A minibinder against a Fido domain-containing protein from Corallococcus

The starting design was a 64-residue minibinder that laid its first helix across helices and an adjoining loop of a Corallococcus Fido domain-containing protein. All structures and effects described here were predicted by computation, and none was checked by experiment.

Target sequence: MSAEQQPYDRFCSLTRLQALHAMGIAAHGGTVGVRDALCPGATLGAAWSAEEYNARPGAVPGLMFAVYLLFYFATKQCFVDGNKRIAWLAMSEVLAGMGLEVDASDDEAEALVMAIASNRFKDVEPVFLWVVEHLSELAAP

Starting binder sequence: MLTVISAKVEVAVLKLKLKILRKEGASSEELDEFFDIAREVRDEIAKNPKNAESLKGIDEILAQ

Modelled complex:
């Protein structure tokens, strides 16, 4: 039994994460594959643990999970290539399911992800505040 | 491993939640529940004088 029945599956399953990574490689190049087969699933679990640890009245379900996916995948090297890209895509996938998107230019998004990957942040809080400050609602049809 | 939420983060989350509730056309009951939660958070934040800036943020939410 794989990790298909996890509490975070409604936001981003391991299968979906792997599909997003493959789509990013197909679109932008790079070598497919993982450096550590357990890393992507463990990272999803860690981000979900952070969501659960910070659960409280008034929380926005999935928001902590989304931001921790960005933070953790950008700092880990689970994949051969595309680690920064999958960090952004995973966060964006979760936010899109919540009807939200990050309203930032490609350059701003890249700068944030590069800063995370370079260990410029001591913890997630500045990243979380930046993301929330740039959230926009997806347009309804 | 796990990160403790700060008062700044709590206020930012509450601001976002209110925005979402109003866009989705939340019922008066849902909004009453939200404001009850916000008042509880305010009381917790107020216990520590170092949270003065966050207290202003939560009071702005409650004034809506």
């Amino acid at each position: 039994m794989s990790a298909e029945q996890q509490p975070y599956d409604r936001f981003c399953s391991l299968t979906r994460l792997q599909a997003l990574h493959a789509m990013g490689i197909a679109a932008h190049g790079g070598t497919v594959g993982v450096r550590d087969a357990l890393c992507p699933g463990a990272t999803l679990g860690a981000a979900w643990s952070a969501e659960e640890y910070n659960a409280r009245p008034g929380a926005v379900p999935g928001l902590m999970f989304a931001v921790y996916l960005l933070f953790y995948f950008a700092t880990k090297q689970c994949f051969v290539d595309g680690n920064k890209r999958i960090a952004w895509l995973a966060m964006s996938e979760v936010l899109a399911g919540m009807g939200l998107e990050v309203d930032a230019s490609d350059d701003e998004a890249e700068a944030l992800v590069m800063a995370i990957a370079s260990n410029r942040f001591k913890d997630v809080e500045p990243v979380f505040l930046w993301v929330v400050e740039h959230l926009s609602e997806l347009a309804a049809p | 491993m796990l990160t403790v939420i700060s008062a700044k983060v709590e206020v930012a989350v509450l601001k976002l939640k209110l925005k979402i509730l109003r866009k989705e056309g939340a019922s008066s009951e849902e909004l009453d529940e939200f404001f009850d939660i916000a008042r509880e958070v305010r009381d917790e934040i107020a216990k520590n004088p170092k949270n003065a800036e966050s207290l202003k943020g939560i009071d702005e939410i409650l004034a809506q």

Along that helix, binder S6, V9 and V13 met the target helix bearing E125 and F128, while binder E10, L14, L16 and K17 followed the target loop from R56 to V60. Binder K23 paired with target E137, and I37, on the binder's second helix, rested against target P57.

With V13M+K23R, predicted affinity increased greatly. Methionine kept valine's contacts with target A59 and F128 and extended to V60, L63 and M64. Arginine stayed against target E137 but traded the salt bridge for hydrogen bonds to the backbone of M98 and G99. Either substitution could have supplied the gain, and this mutant became the parent sequence.

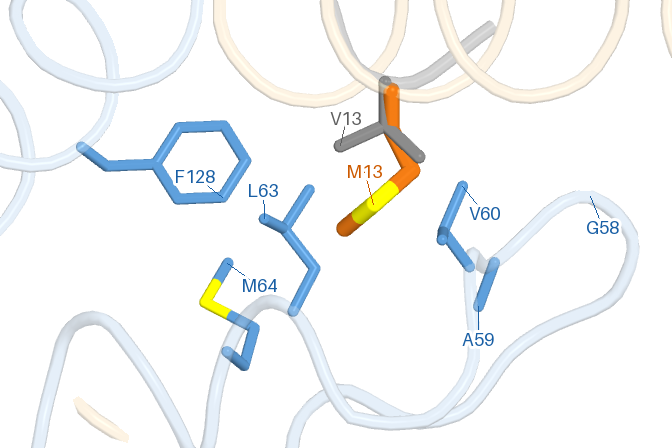
V13M, with the old side chain gray, the new one orange, and target residues including V60, L63, M64 and F128 blue. Throughout, dashed lines are the polar contacts of just the one model drawn; the text follows the consensus of the predictions, so the two can differ.

V4E+A12G left predicted affinity about the same. Both positions were marginal: glutamate lost valine's glancing contact with target N54, and glycine only grazed target V132. The binder shifted, bringing its I5 onto target E125, P126 and L129. The parent sequence was retained.

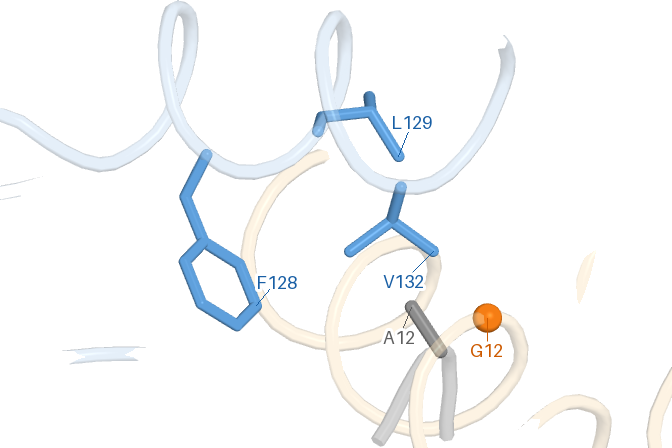
A12G beside target F128, L129 and V132.

E10D+M13L was expected to be a much weaker binder. Aspartate preserved the salt bridge to target R56, but leucine touched only target R56 and F128, giving up methionine's other nonpolar partners. Binder K17 and R23 each lost a hydrogen bond to the target backbone, suggesting a looser fit along the helix.

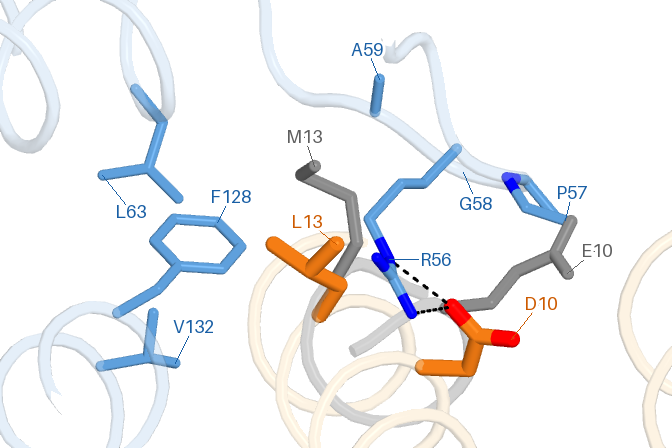
E10D+M13L near target R56, A59, L63 and F128.

For V4Y+R23W, predicted affinity was lower. Tyrosine gained a hydrogen bond to target Y53. Tryptophan lay against target L100 and E137 without arginine's bonds to the backbone of M98 and G99, a loss that may have outweighed the new contacts.

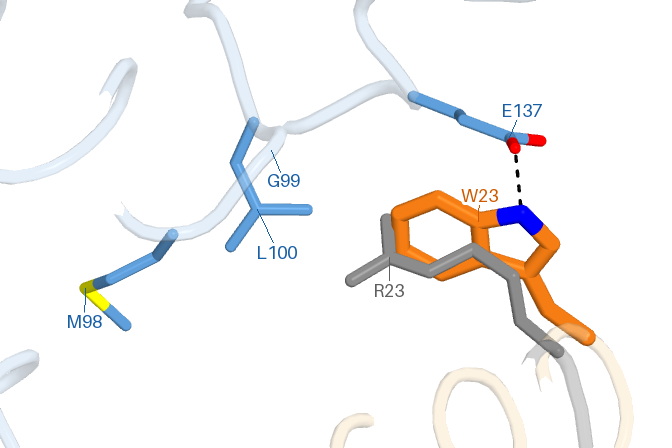
R23W with target M98, G99, L100 and E137.

L14A+L16E decreased predicted affinity sharply. Binder L14 had covered target G58, and binder L16 had sat among target V60, L63, L100 and L135. The mutant could not be placed reliably, plausibly because it shortened one contact and brought a charge to a nonpolar patch.

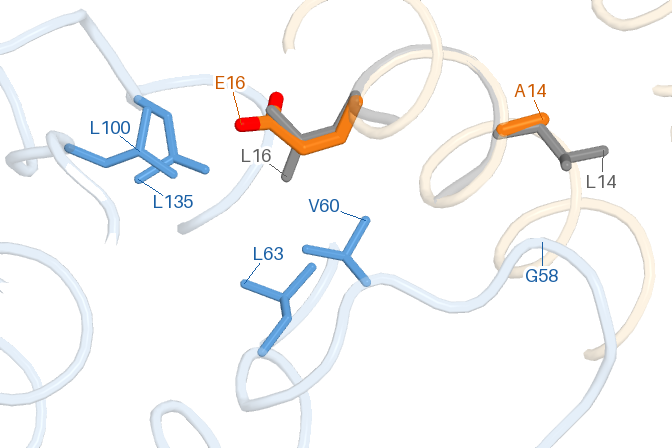
L14A+L16E laid onto the parent pose, with target G58, V60, L63, L100 and L135.

A12M gave a much lower predicted affinity. Where alanine had only brushed the target helix, methionine engaged its L129, V132 and E133, while binder M13 lost target V60. Added bulk may have disturbed the seating of the helix, although the contacts hardly explained so large a drop.

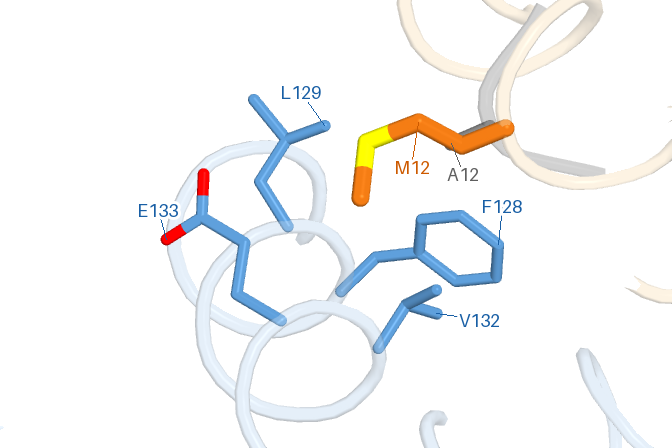
A12M facing target F128, L129, V132 and E133.

With K8Y+V9L, predicted affinity decreased greatly. Both positions kept their partners, and tyrosine added a hydrogen bond to target E133. However, the binder moved, its S6 lost the hydrogen bond to target E125, and its I5 left target N54 and R56. The larger side chains may have fitted only at their neighbours' expense.

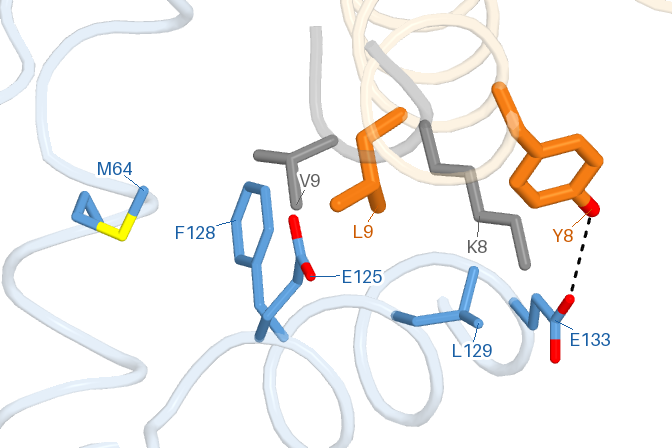
K8Y+V9L with target E125, F128, L129 and E133.

E10Y increased predicted affinity. In place of glutamate's salt bridge, tyrosine lay against target R56 and hydrogen-bonded to the backbone of P57. An aromatic ring offers arginine a broad surface, and with a hydroxyl at its tip it apparently suited this loop better than a charge. The substitution entered the parent sequence.

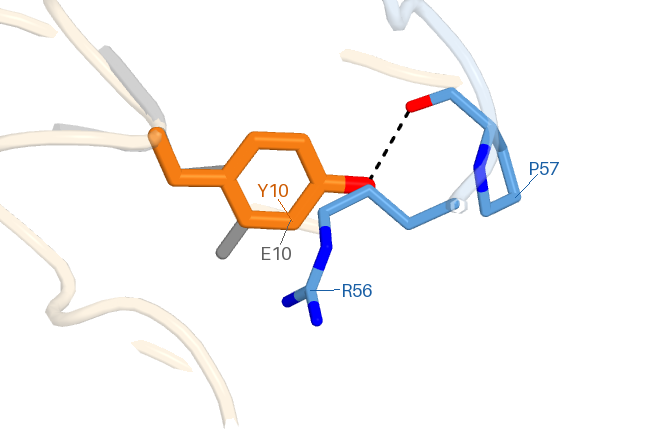
E10Y beside target R56 and P57.

Predicted affinity was higher for A12G+M13V, which became the parent sequence. Of methionine's partners, the restored valine kept only target F128, and glycine just skimmed target V132. Yet the binder shifted: its K17 regained a hydrogen bond to the backbone of target A59, and its R23 formed a salt bridge with target E137. The smaller pair may have let the helix settle more favorably, though neither substitution was tested alone.

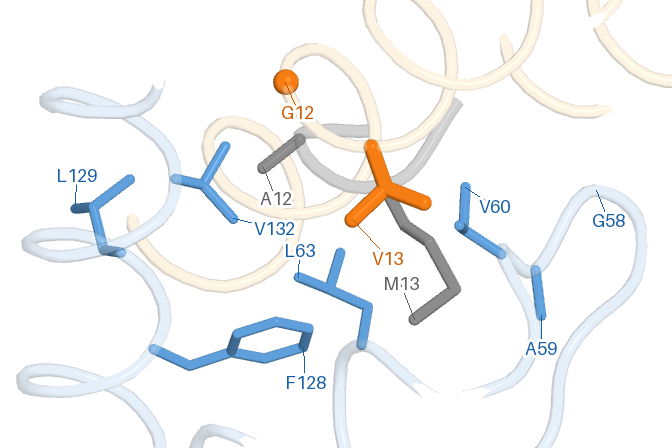
A12G+M13V among target A59, V60, F128 and V132.

The I37Y mutant was expected to be a weaker binder. Tyrosine retained isoleucine's contacts with target P57 and G58 and added a hydrogen bond to R56, but binder Y10 lost its bond to target P57. The two tyrosines may have competed for the same stretch of loop.

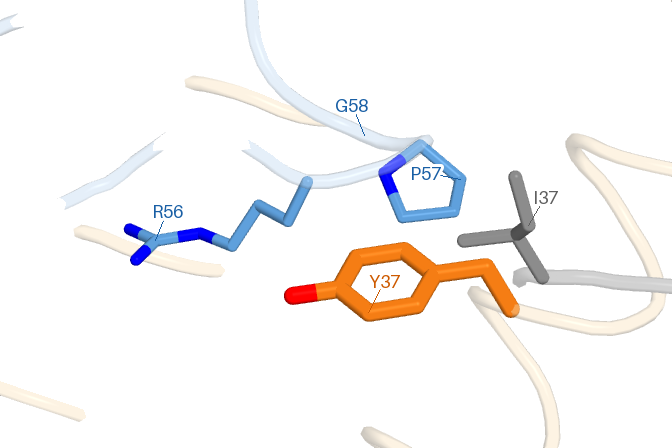
I37Y with target R56, P57 and G58.

V9I+V13I lowered predicted affinity greatly. Binder I9 added target E125 to valine's partners, F128 and L129, and binder I13 still met target F128. The contacts did not explain the decrease, though space beneath the helix may have been tight.

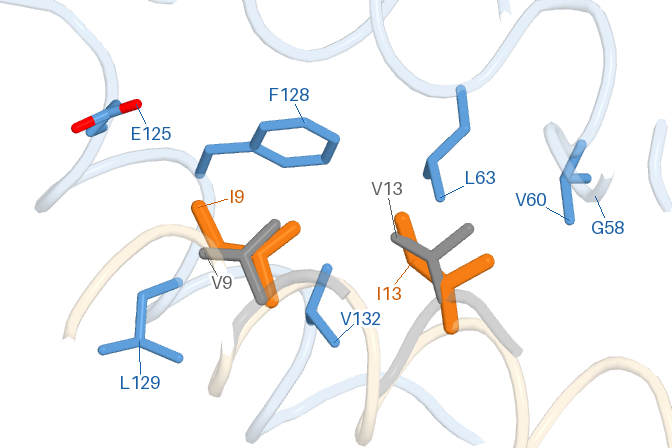
V9I+V13I near target V60, E125, F128 and L129.

Predicted affinity decreased with L2F+Y10N. Leucine had only grazed target R56, and phenylalanine found no steady partner. Asparagine lost both of tyrosine's interactions, with target R56 and P57, which seemed the likelier cause.

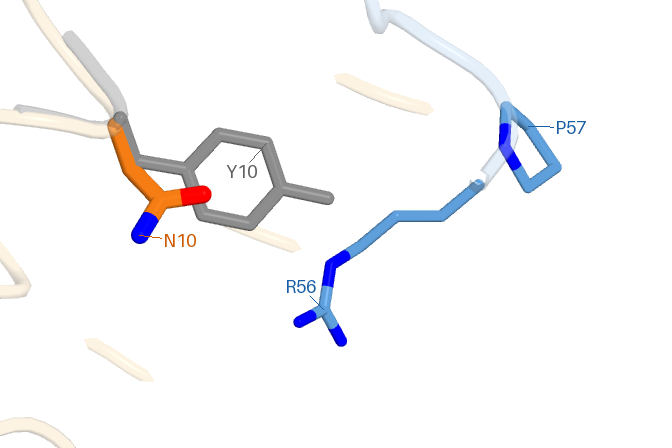
Y10N beside target R56 and P57.

K17V was expected to make a far weaker binder. Lysine had leaned on target V60 and donated a hydrogen bond to the backbone of A59. No dependable arrangement emerged for the mutant, perhaps because valine's side chain has neither that reach nor a donor.

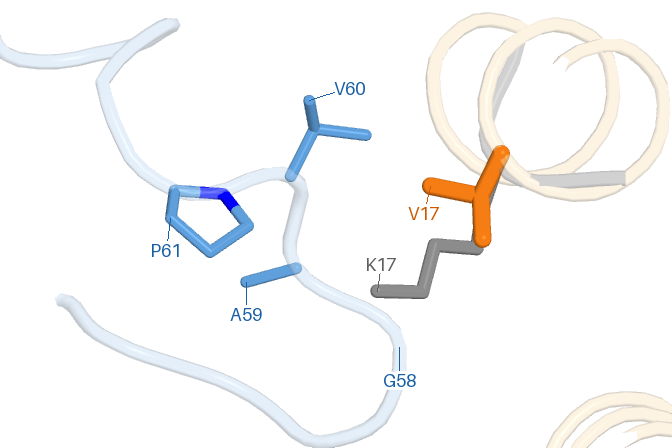
K17V laid onto the parent pose, with target G58, A59, V60 and P61.

For S6H+K8W, predicted affinity was much lower. Serine had hydrogen-bonded to target E125, and lysine had lain along target L129. The mutant's placement was uncertain, but two bulky rings may have crowded the target helix.

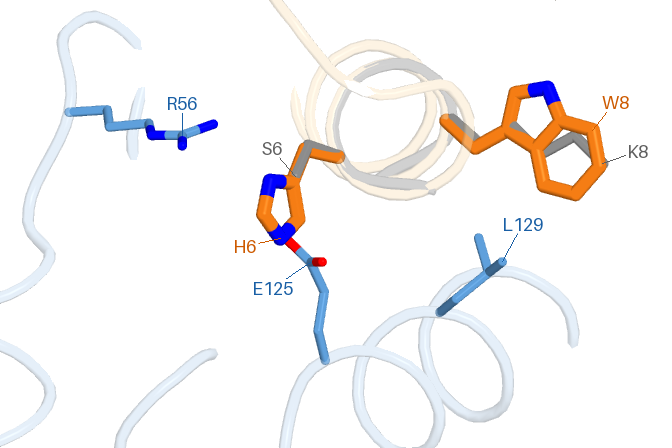
S6H+K8W laid onto the parent pose, with target R56, E125 and L129.

I5S+K17R brought a large decrease in predicted affinity, with no reliable binding geometry. Serine removed the nonpolar side chain that had covered target E125, P126 and L129, while arginine may have fitted poorly in lysine's place at target A59 and V60. Their effects could not be separated.

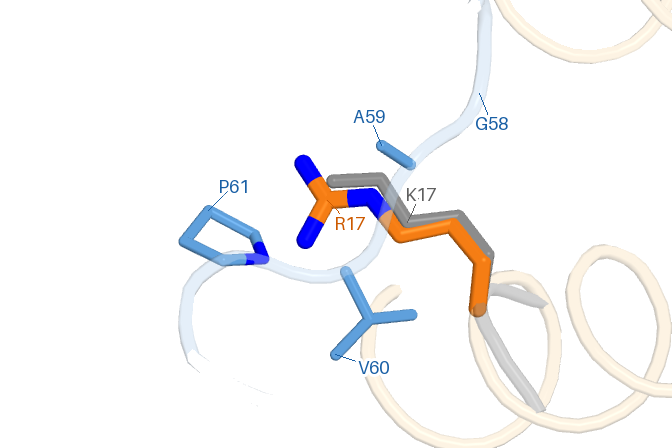
K17R laid onto the parent pose, near target A59 and V60.

With L16K, predicted affinity fell steeply. Leucine had nestled against target V60 and L100, and the mutant had no well-defined position. Together with the mutant containing L16E, this suggested that the patch disfavored a charge of either sign.

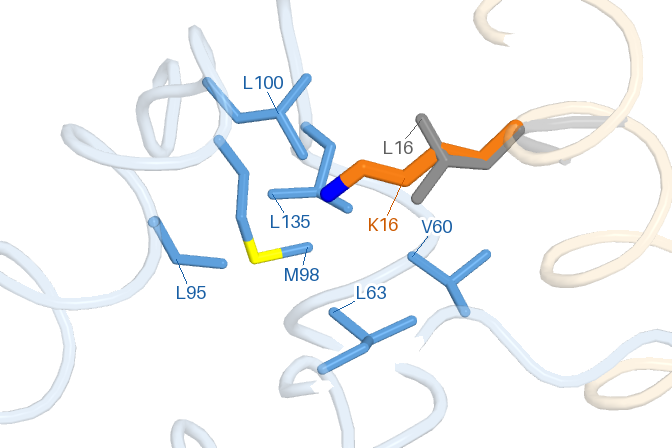
L16K laid onto the parent pose, among target V60, L63, L100 and L135.

The K8F mutant had a far lower predicted affinity. Lysine had contacted target L129, and although phenylalanine might seem a natural partner for leucine, the complex could not be modelled with confidence. Every mutant with an aromatic residue here fared poorly, suggesting a preference for a flexible chain with a polar end.

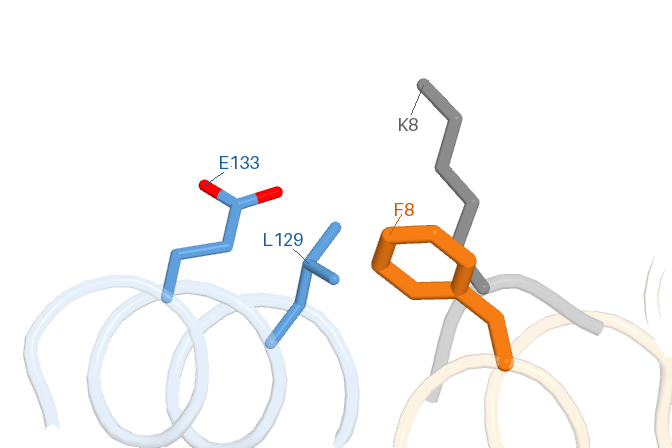
K8F beside target L129 and E133.

I5V decreased predicted affinity greatly. Isoleucine had spanned target E125, P126 and L129, whereas valine reached only E125. A single carbon apparently decided whether this end of the helix could cover the nonpolar surface.

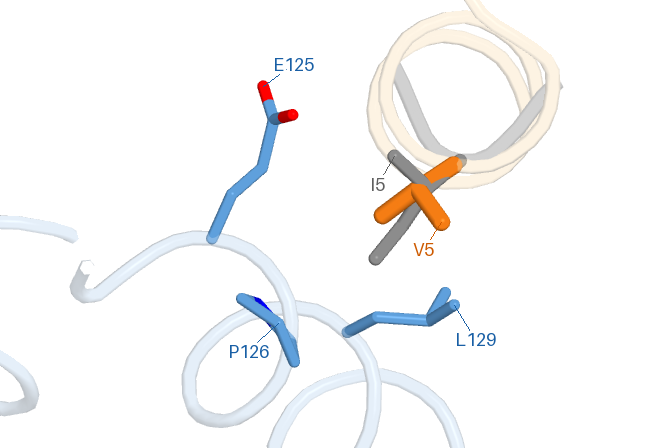
I5V with target E125, P126 and L129.

L14D was expected to be a much weaker binder and could not be positioned with any certainty. Leucine had rested on target G58. Glycine leaves the backbone exposed, and a carboxylate there would probably shed water without gaining a compensating partner.

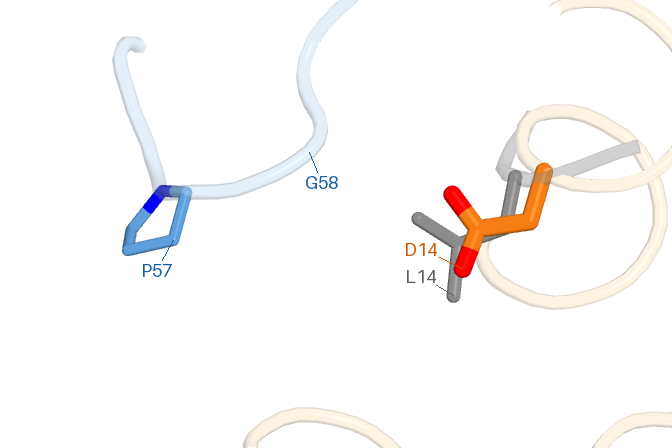
L14D laid onto the parent pose, beside target P57 and G58.

The best design overall was the parent sequence established by A12G+M13V. It differed from the start by E10Y+A12G+K23R, had a confidently modelled interface, and was expected to be a much stronger binder.

Final binder sequence: MLTVISAKVYVGVLKLKLKILRREGASSEELDEFFDIAREVRDEIAKNPKNAESLKGIDEILAQ

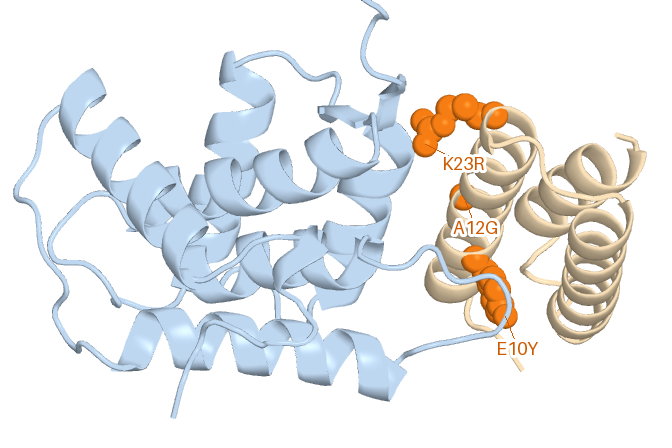
The final complex, with the target pale blue, the binder pale orange, and side chains that differ from the start as orange spheres.

Against the target helix, the predictions favored a close fit: binder I5 for nonpolar reach, S6 for a hydrogen bond, a flexible K8, and compact residues at 9 and 12. Binder position 13 depended on context, since methionine and valine each featured in an improvement, with valine beside G12 ranking highest. Along the target loop, they favored binder Y10 against target R56 and P57, binder L14 and I37 over target G58, and binder K17 bonded to the backbone of target A59. Farther along, they favored a nonpolar binder L16 against target V60 and L100, and probably binder R23 linking target M98 and E137. They disfavored charges at binder positions 14 and 16, shorter side chains at 5 and 17, rings at 8 and 37, and added bulk at 12 and possibly 9, even when the larger residue made new contacts.